# Shaping a nanobody against pyridoxamine 5'-phosphate oxidase

The target was a pyridoxamine 5'-phosphate oxidase from a Chloroflexota bacterium, or possibly one domain of it. Its binding site brought together a strand, parts of helices and several loops, mixing aromatic side chains with charged ones. The binder was a 116-residue nanobody.

Target sequence: MNVISTEAQKRLETEQNIWMGSVRPDGRPHLAPIWFVWEAGKIYVSTDPKSVKAHNIQSNPRVVMALESGLKPVICEGSAETVSAPWPEEIIAAFLKKYEWDITKEEQYNQLIAITPDRWLVW

Starting nanobody: EVQLVESGGGLVQAGGSLRLFCAASGFTISRYRMAWLRQAPGKRREWVALIKALGTTEYADSVKDRFTISRDNAKNTVSLQMNSLKPEDTAIYFCARERPEGDYLWGQGTQVTVSS

Residues are numbered sequentially along each chain, with no antibody numbering scheme. All structures and binding changes here came from a computational model, and none was measured.

At the start, the nanobody's CDR1 reached the target's Trp35, Tyr99, Glu106 and Glu107. CDR2 gathered around the target's Glu100, while CDR3 lay against its Trp35, Trp101 and Tyr109. Every mutation below belongs to the nanobody. Each design was built on, and compared with, the best one so far, called the reference.

## CDR1 and CDR2 around the target's Glu100

Tyr32→His/Arg33→Lys/Thr56→Leu lowered predicted affinity. Tyr32 had hydrogen-bonded to the target's Glu106, and histidine did not. Lys33 gave up arginine's contacts with target Trp35 and Tyr99, and Leu56 lacked the hydroxyl that had bonded to target Glu100. The pose shifted, and although the binder's Glu101 found target Ile34 and Thr47, its Lys52 and Leu54 let go of Glu100.

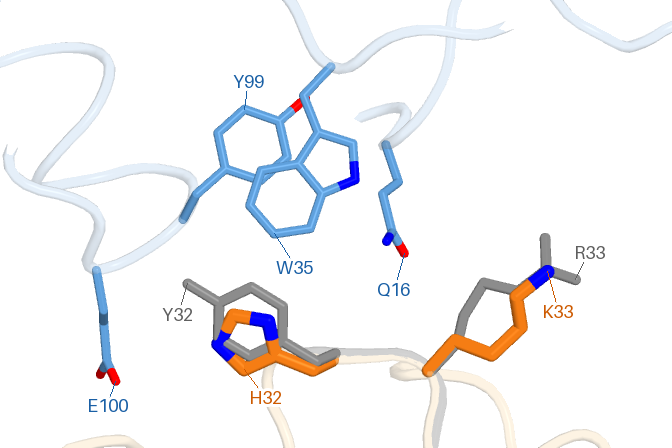
Arg33→Lys and Tyr32→His near target Trp35, Tyr99 and Glu100, with the old binder laid onto the new pose (old side chains gray, new ones orange, target blue). These views use one predicted model apiece and draw its polar contacts as dashes; only those that persist from model to model count as bonds in the text.

Arg33→Lys/Gly55→Asn/Thr56→Ile was expected to weaken the complex greatly. The model could not place this nanobody reliably, so its contacts were unknown. Like the previous design, it removed both an arginine lying against aromatic rings and the Thr56 hydroxyl, a possible shared cause.

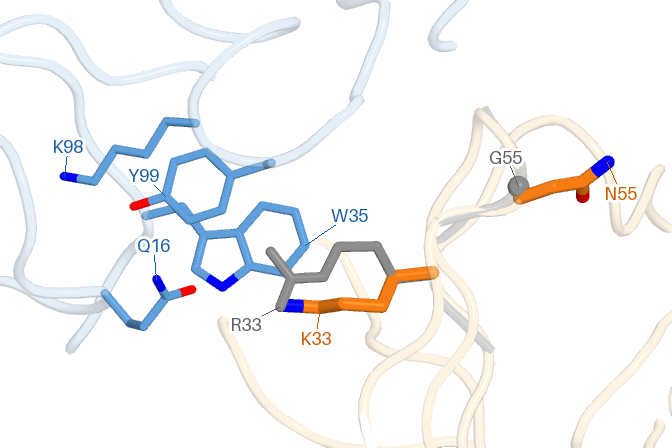
Arg33→Lys and Gly55→Asn laid onto the earlier pose, near target Trp35, Lys98 and Tyr99.

## CDR3 beside the target's Trp35 and Tyr109

Against the reference, Glu98→Asp/Arg99→Lys lost on predicted affinity. The shorter Asp98 only grazed the target's Trp35, and the binder's Arg33 slipped off target Tyr99. Lys99 gained a hydrogen bond to target Tyr109, and the binder's Glu101 bonded to target Thr47 and Asp48, but these additions apparently did not make up for the looser aromatic contacts.

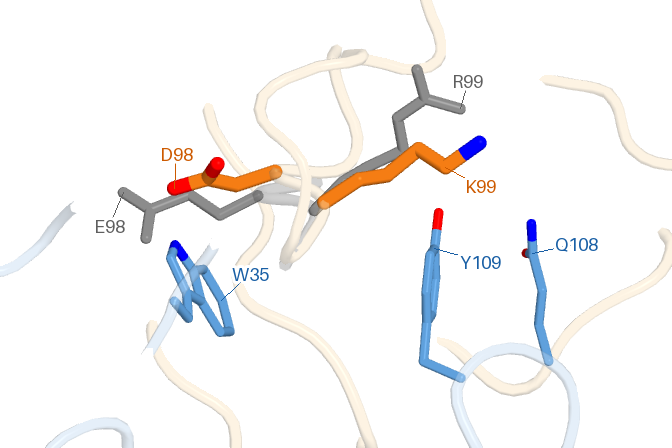
Arg99→Lys and Glu98→Asp with target Trp35, Gln108 and Tyr109.

Arg99→Lys/Gly102→Asp performed far worse than the reference in the model, and gave no trustworthy pose. Gly102 had sat at the edge of the target's Asn17 and Trp35. Since Lys99 had been compatible with a defined pose in the last design, suspicion fell on the new charge and bulk at position 102.

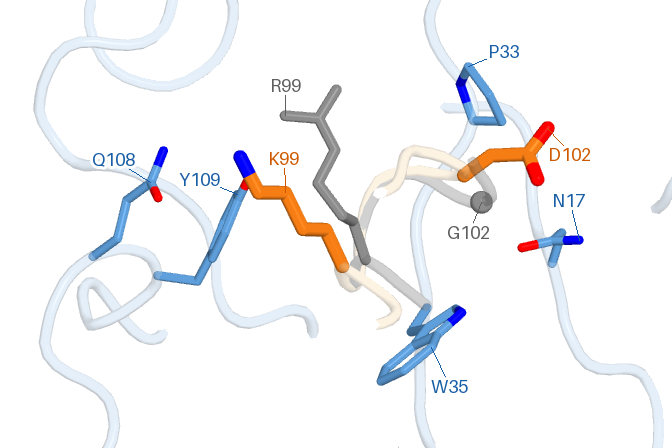
Arg99→Lys and Gly102→Asp with target Asn17, Pro33, Trp35 and Tyr109.

With Tyr32→His/Ala53→Gly/Gly102→Ala, predicted binding improved, and this design became the reference. Ala102 set its methyl group against the target's Pro33, a small nonpolar contact that glycine could not offer. Gly53 made less contact with target Glu100 than alanine had, but the neighbouring Gly55 backbone now bonded to that residue, perhaps because the loop could settle differently. The binder's Arg33 also traded side-chain contact with target Tyr99 for a bond to its backbone.

These gains seemed to outweigh several losses, including the bond from binder Tyr32 to target Glu106 and the salt bridge from binder Arg31 to target Glu107. No single mutation could be credited.

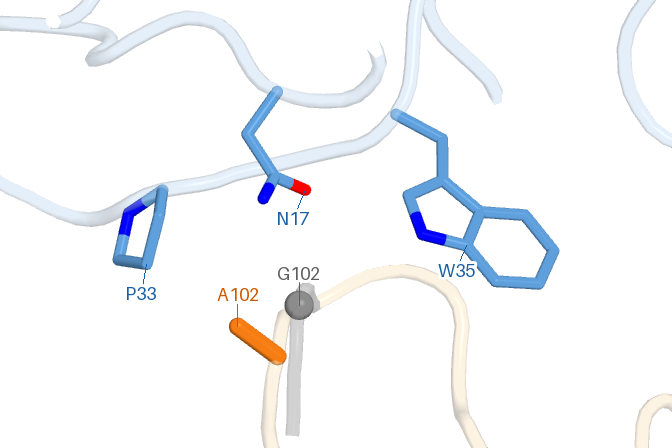
Gly102→Ala with target Asn17, Pro33 and Trp35.

## The loops near the target's Lys105, Lys53 and Glu100

Arg31→Asp/Arg99→Leu raised predicted affinity, and both mutations were carried into a new reference. Arg31 had been sitting close to the target's Lys105, positive beside positive, whereas Asp31 formed a salt bridge with it. Leu99 rested against the ring of target Tyr109, which arginine had only brushed. CDR2 also gained backbone hydrogen bonds to target Glu100 through Gly53 and Thr56. Better charge pairing and nonpolar contact may both have helped.

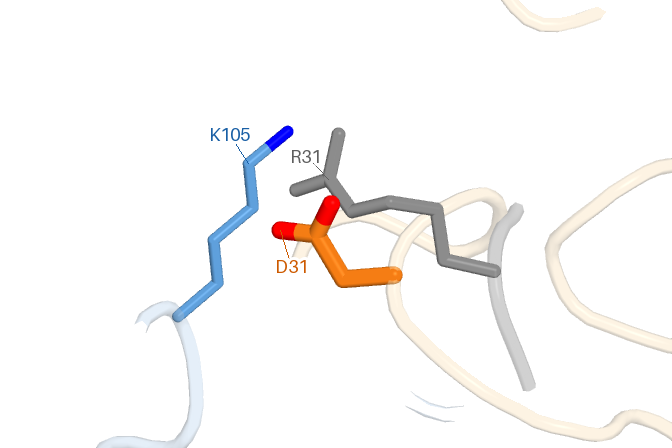
Arg31→Asp with target Lys105.

Lys52→Met/Glu101→Asp was expected to weaken the complex. Met52 still touched the target's Glu100, though without a complementary charge. In the reference, the binder's Glu101 lay against target Ile34 and Tyr109, hydrogen-bonded to Thr47 and formed a salt bridge with Lys53. Aspartate, one carbon shorter, engaged only Tyr109, suggesting that reach mattered as well as charge. The binder's Gly53 also lost its backbone bond.

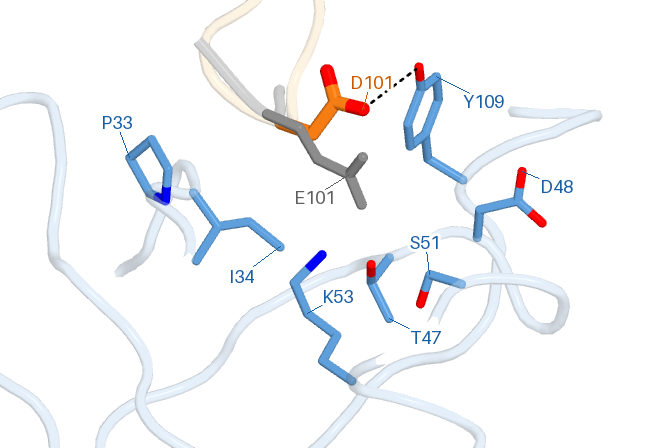
Glu101→Asp with target Ile34, Thr47, Lys53 and Tyr109.

Lys52→Asn/Leu54→Met/Pro100→Gln lost heavily to the reference on predicted affinity, and its placement was uncertain. The binder's Pro100 had nestled among target Trp35, Trp101 and Tyr109 while bonding to the Trp35 backbone. A flexible, polar glutamine was plausibly a poor substitute there, although the design also changed CDR2 side chains that touched target Glu100.

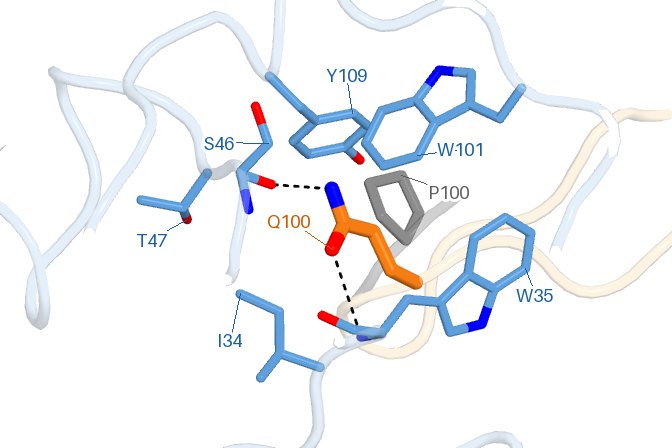
Pro100→Gln with target Trp35, Trp101 and Tyr109.

His32→Phe/Lys52→Asn performed far worse than the reference in the prediction, again without a dependable pose. His32 had only skimmed the target's Glu106, while Lys52 had lain against its Glu100. Losing a long, positive side chain beside that acid was one possible explanation, but the phenylalanine could not be ruled out.

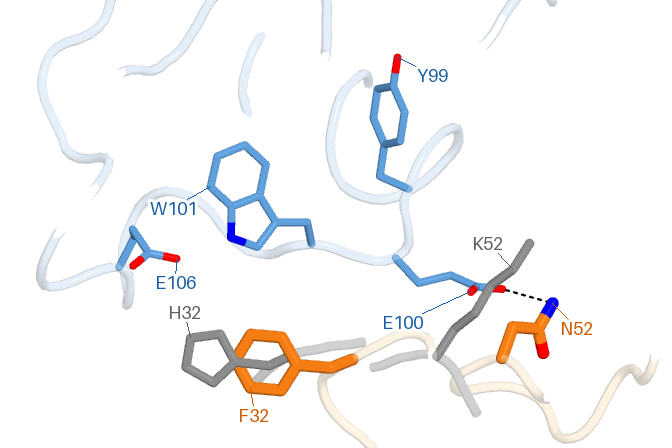
Lys52→Asn and His32→Phe with target Tyr99, Glu100 and Glu106.

Under Asp31→Arg/Glu98→Asp, the modelled interaction was strongly disfavoured. Arginine replaced the salt bridge to the target's Lys105 with a meeting of like charges. Asp98 kept contact with target Trp35, and the binder's Arg97 even gained a salt bridge to target Glu106. That made the charge reversal the likelier culprit, though Asp98 had appeared in an earlier losing design too.

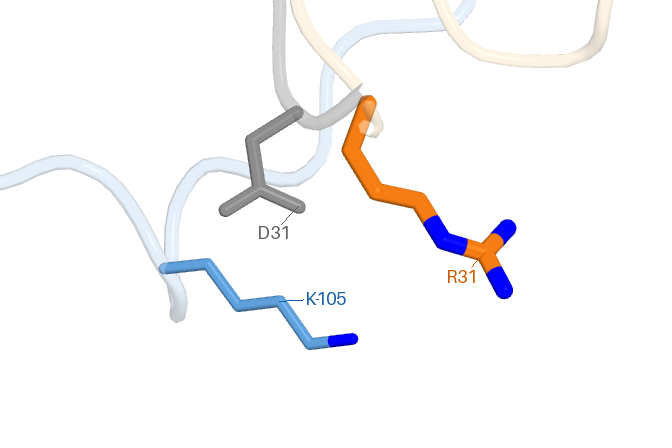
Asp31→Arg with target Lys105.

## CDR2 and the target's aromatic cluster

Leu54→Val/Pro100→Val sharply lowered predicted affinity, leaving no convincing pose. Leu54 had touched the target's Leu96 and Glu100, and valine has less reach. At binder position 100, valine preserved nonpolar character but gave up the ring that restrains the backbone. Hydrophobicity alone was apparently insufficient for at least one of these positions.

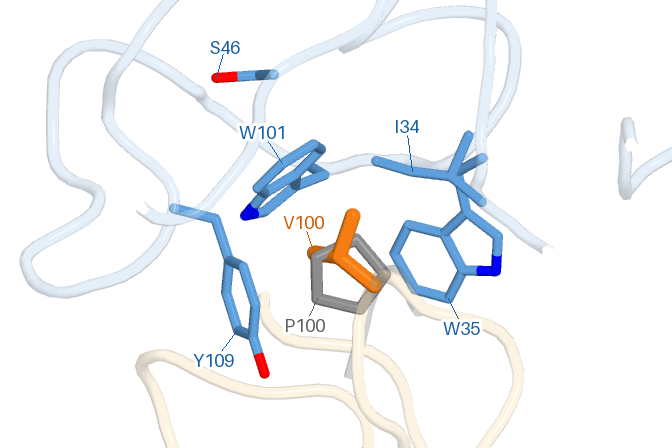
Pro100→Val with target Trp35, Trp101 and Tyr109.

Thr56→Asn/Pro100→Leu was expected to weaken the complex severely, and the model could not settle on a binding mode. Thr56 had bonded to the target's Glu100 through both backbone and side chain. Asparagine can also donate hydrogen bonds, but with different geometry, and leucine may have fitted the target's aromatic cluster less well than proline.

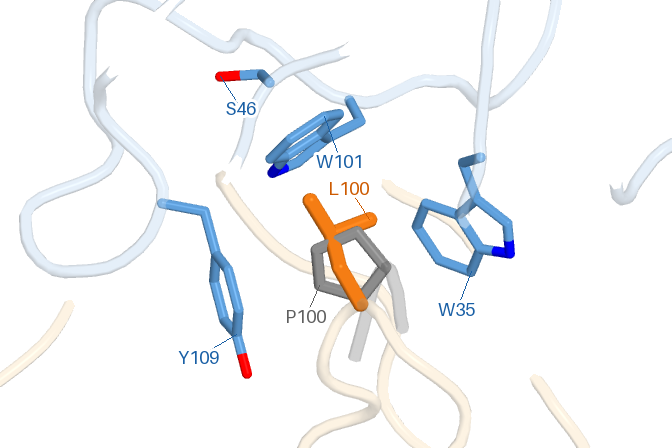
Pro100→Leu with target Trp35, Ser46, Trp101 and Tyr109.

Against the reference, Arg33→Tyr/Leu54→Ile/Ala102→Ser lost badly on predicted affinity. With no reliable pose, only the old contacts offered clues. Tyrosine removed the guanidinium of a residue that had bonded to the target's Tyr99 backbone, isoleucine changed the branching beside target Leu96, and serine made the contact with target Pro33 polar. Any of these could have contributed.

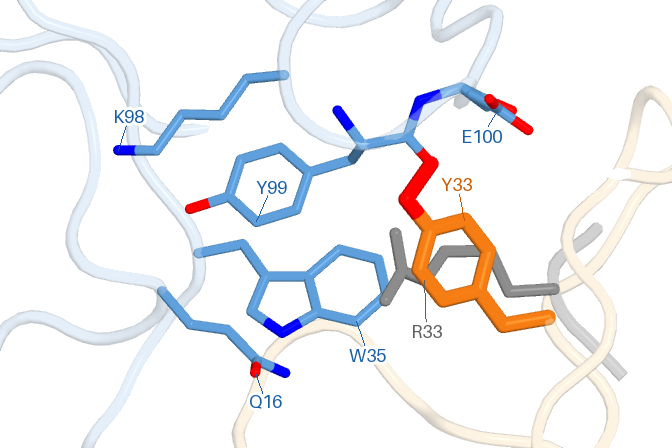
Arg33→Tyr with target Trp35, Tyr99 and Glu100.

## The CDR2 turn and the base of CDR3

Gly53→Gln/Arg97→His performed far worse than the reference in the model. Gln53 still touched and bonded to the target's Glu100, but the backbone-to-backbone bond made by glycine was gone. The binder's Asp31, Arg33 and Leu54 also lost close contact with target Lys105, Tyr99 and Leu96, respectively. Arg97 had hardly reached the target and His97 made no lasting contact, so extra bulk in the CDR2 turn was a plausible cause.

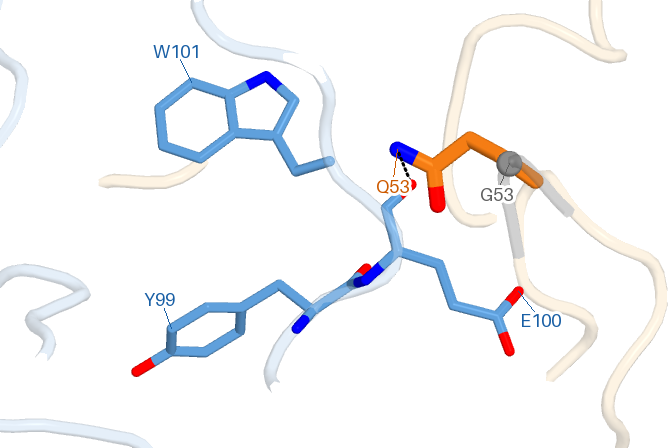
Gly53→Gln with target Tyr99, Glu100 and Trp101.

Under Asp31→Thr/Arg97→Asn/Glu98→Met, predicted binding was disfavoured. Thr31 stayed against the target's Lys105 but, being neutral, could not form the salt bridge. Asn97 had no steady partner, Met98 only skimmed target Trp35, and the binder's Arg33 lost its hold on target Tyr99. The cost was probably spread across these losses.

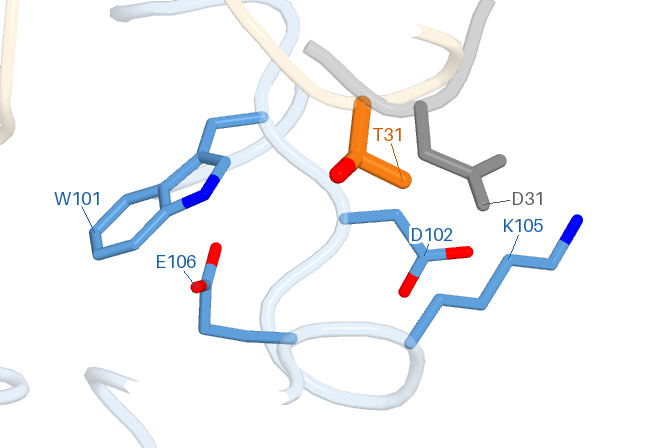
Asp31→Thr with target Trp101, Lys105 and Glu106.

Gly53→Leu/Leu54→Phe/Leu99→Tyr cut predicted affinity sharply. Leu53 touched the target's Glu100 without glycine's backbone bond, and Phe54 no longer met target Leu96. The binder's Thr56 lost its backbone bond too, and Ala102 left target Pro33. Tyr99 preserved leucine's contact with target Tyr109. New salt bridges from binder Arg97 to target Glu106 and Glu107 did not rescue what looked like an overcrowded CDR2.

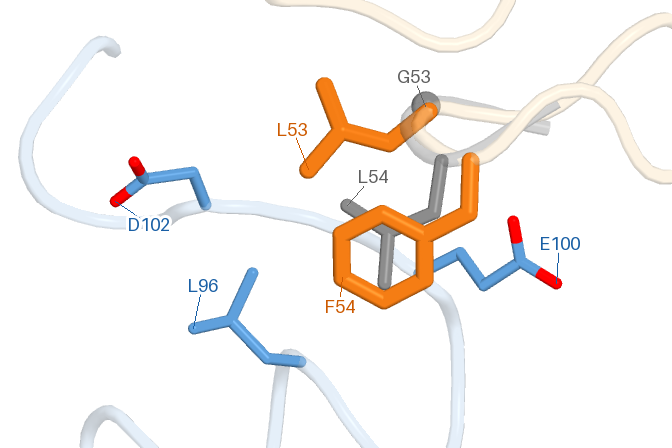
Leu54→Phe and Gly53→Leu with target Leu96, Glu100 and Asp102.

## The tip of CDR3 and its partners in the other loops

Leu54→Asp/Glu101→Gln was expected to weaken the complex greatly, and no credible pose emerged. In the reference arrangement, Asp54 would put a negative charge beside the target's nonpolar Leu96 and acidic Glu100. Gln101 kept glutamate's length but lacked the charge that had paired with target Lys53. Either could have been costly.

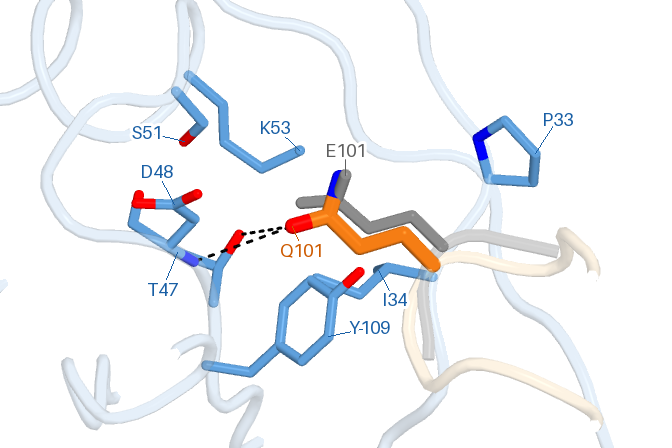
Glu101→Gln with target Ile34, Thr47, Lys53 and Tyr109.

His32→Tyr/Lys52→Leu/Pro100→Ala lost by a wide margin on predicted affinity. The contacts did not explain this. Tyr32 met the target's Glu106, Leu52 stayed against its Glu100, and Ala100 kept the same aromatic partners and backbone bond as proline. The loss of lysine's charge or proline's rigidity may have mattered.

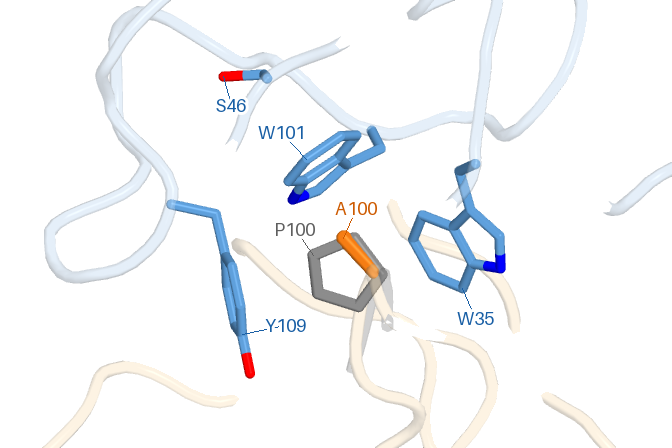
Pro100→Ala with target Trp35, Trp101 and Tyr109.

Arg33→Leu/Leu99→Ile/Pro100→Ala performed far worse than the reference in the prediction, and could not be positioned with confidence. Leu33 had no side-chain donor for the target's Tyr99 backbone, and Ile99 changed the shape facing target Tyr109. Ala100 had allowed a defined pose in the previous design, so the other mutations probably added to the damage.

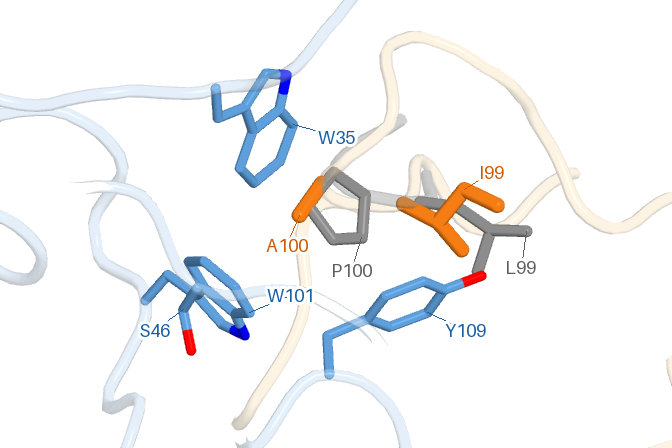
Pro100→Ala and Leu99→Ile with target Trp35, Trp101 and Tyr109.

## The whole complex

The best design combined Arg31→Asp/Tyr32→His/Ala53→Gly/Arg99→Leu/Gly102→Ala. Its predicted binding was far better than that of the starting nanobody, and its interface was modelled with confidence.

Final nanobody: EVQLVESGGGLVQAGGSLRLFCAASGFTISDHRMAWLRQAPGKRREWVALIKGLGTTEYADSVKDRFTISRDNAKNTVSLQMNSLKPEDTAIYFCARELPEADYLWGQGTQVTVSS

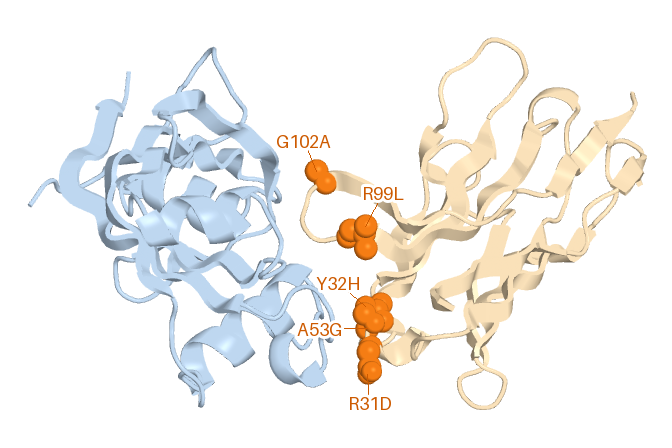
The whole final complex, with the target pale blue, the binder pale orange and side chains that differ from the start as orange spheres.

## What this target wants from a binder

Mutations always came in groups, so each preference is an inference. In CDR1, the predictions favour an acid at position 31, opposite the target's Lys105, and arginine at 33, against its Trp35 and Tyr99. His32 contributed little direct contact.

In CDR2, they favour a loop closely fitted to the target's Glu100: positive Lys52, tiny Gly53, nonpolar Leu54 reaching target Leu96, and Thr56 with its hydroxyl.

In CDR3, they favour Glu98 beside the target's Trp35, Leu99 against its Tyr109, and rigid Pro100 within its aromatic cluster. Position 101 appears to need glutamate's length and charge to reach target Thr47 and Lys53, while a small alanine at 102 suits target Pro33.

The predictions argue against a positive charge facing the target's Lys105, bulk at binder position 53, shorter acids at 98 and 101, and replacing the binder's Arg33, Leu54 or Pro100. They also give little reward for new salt bridges at the rim when these core contacts are lost.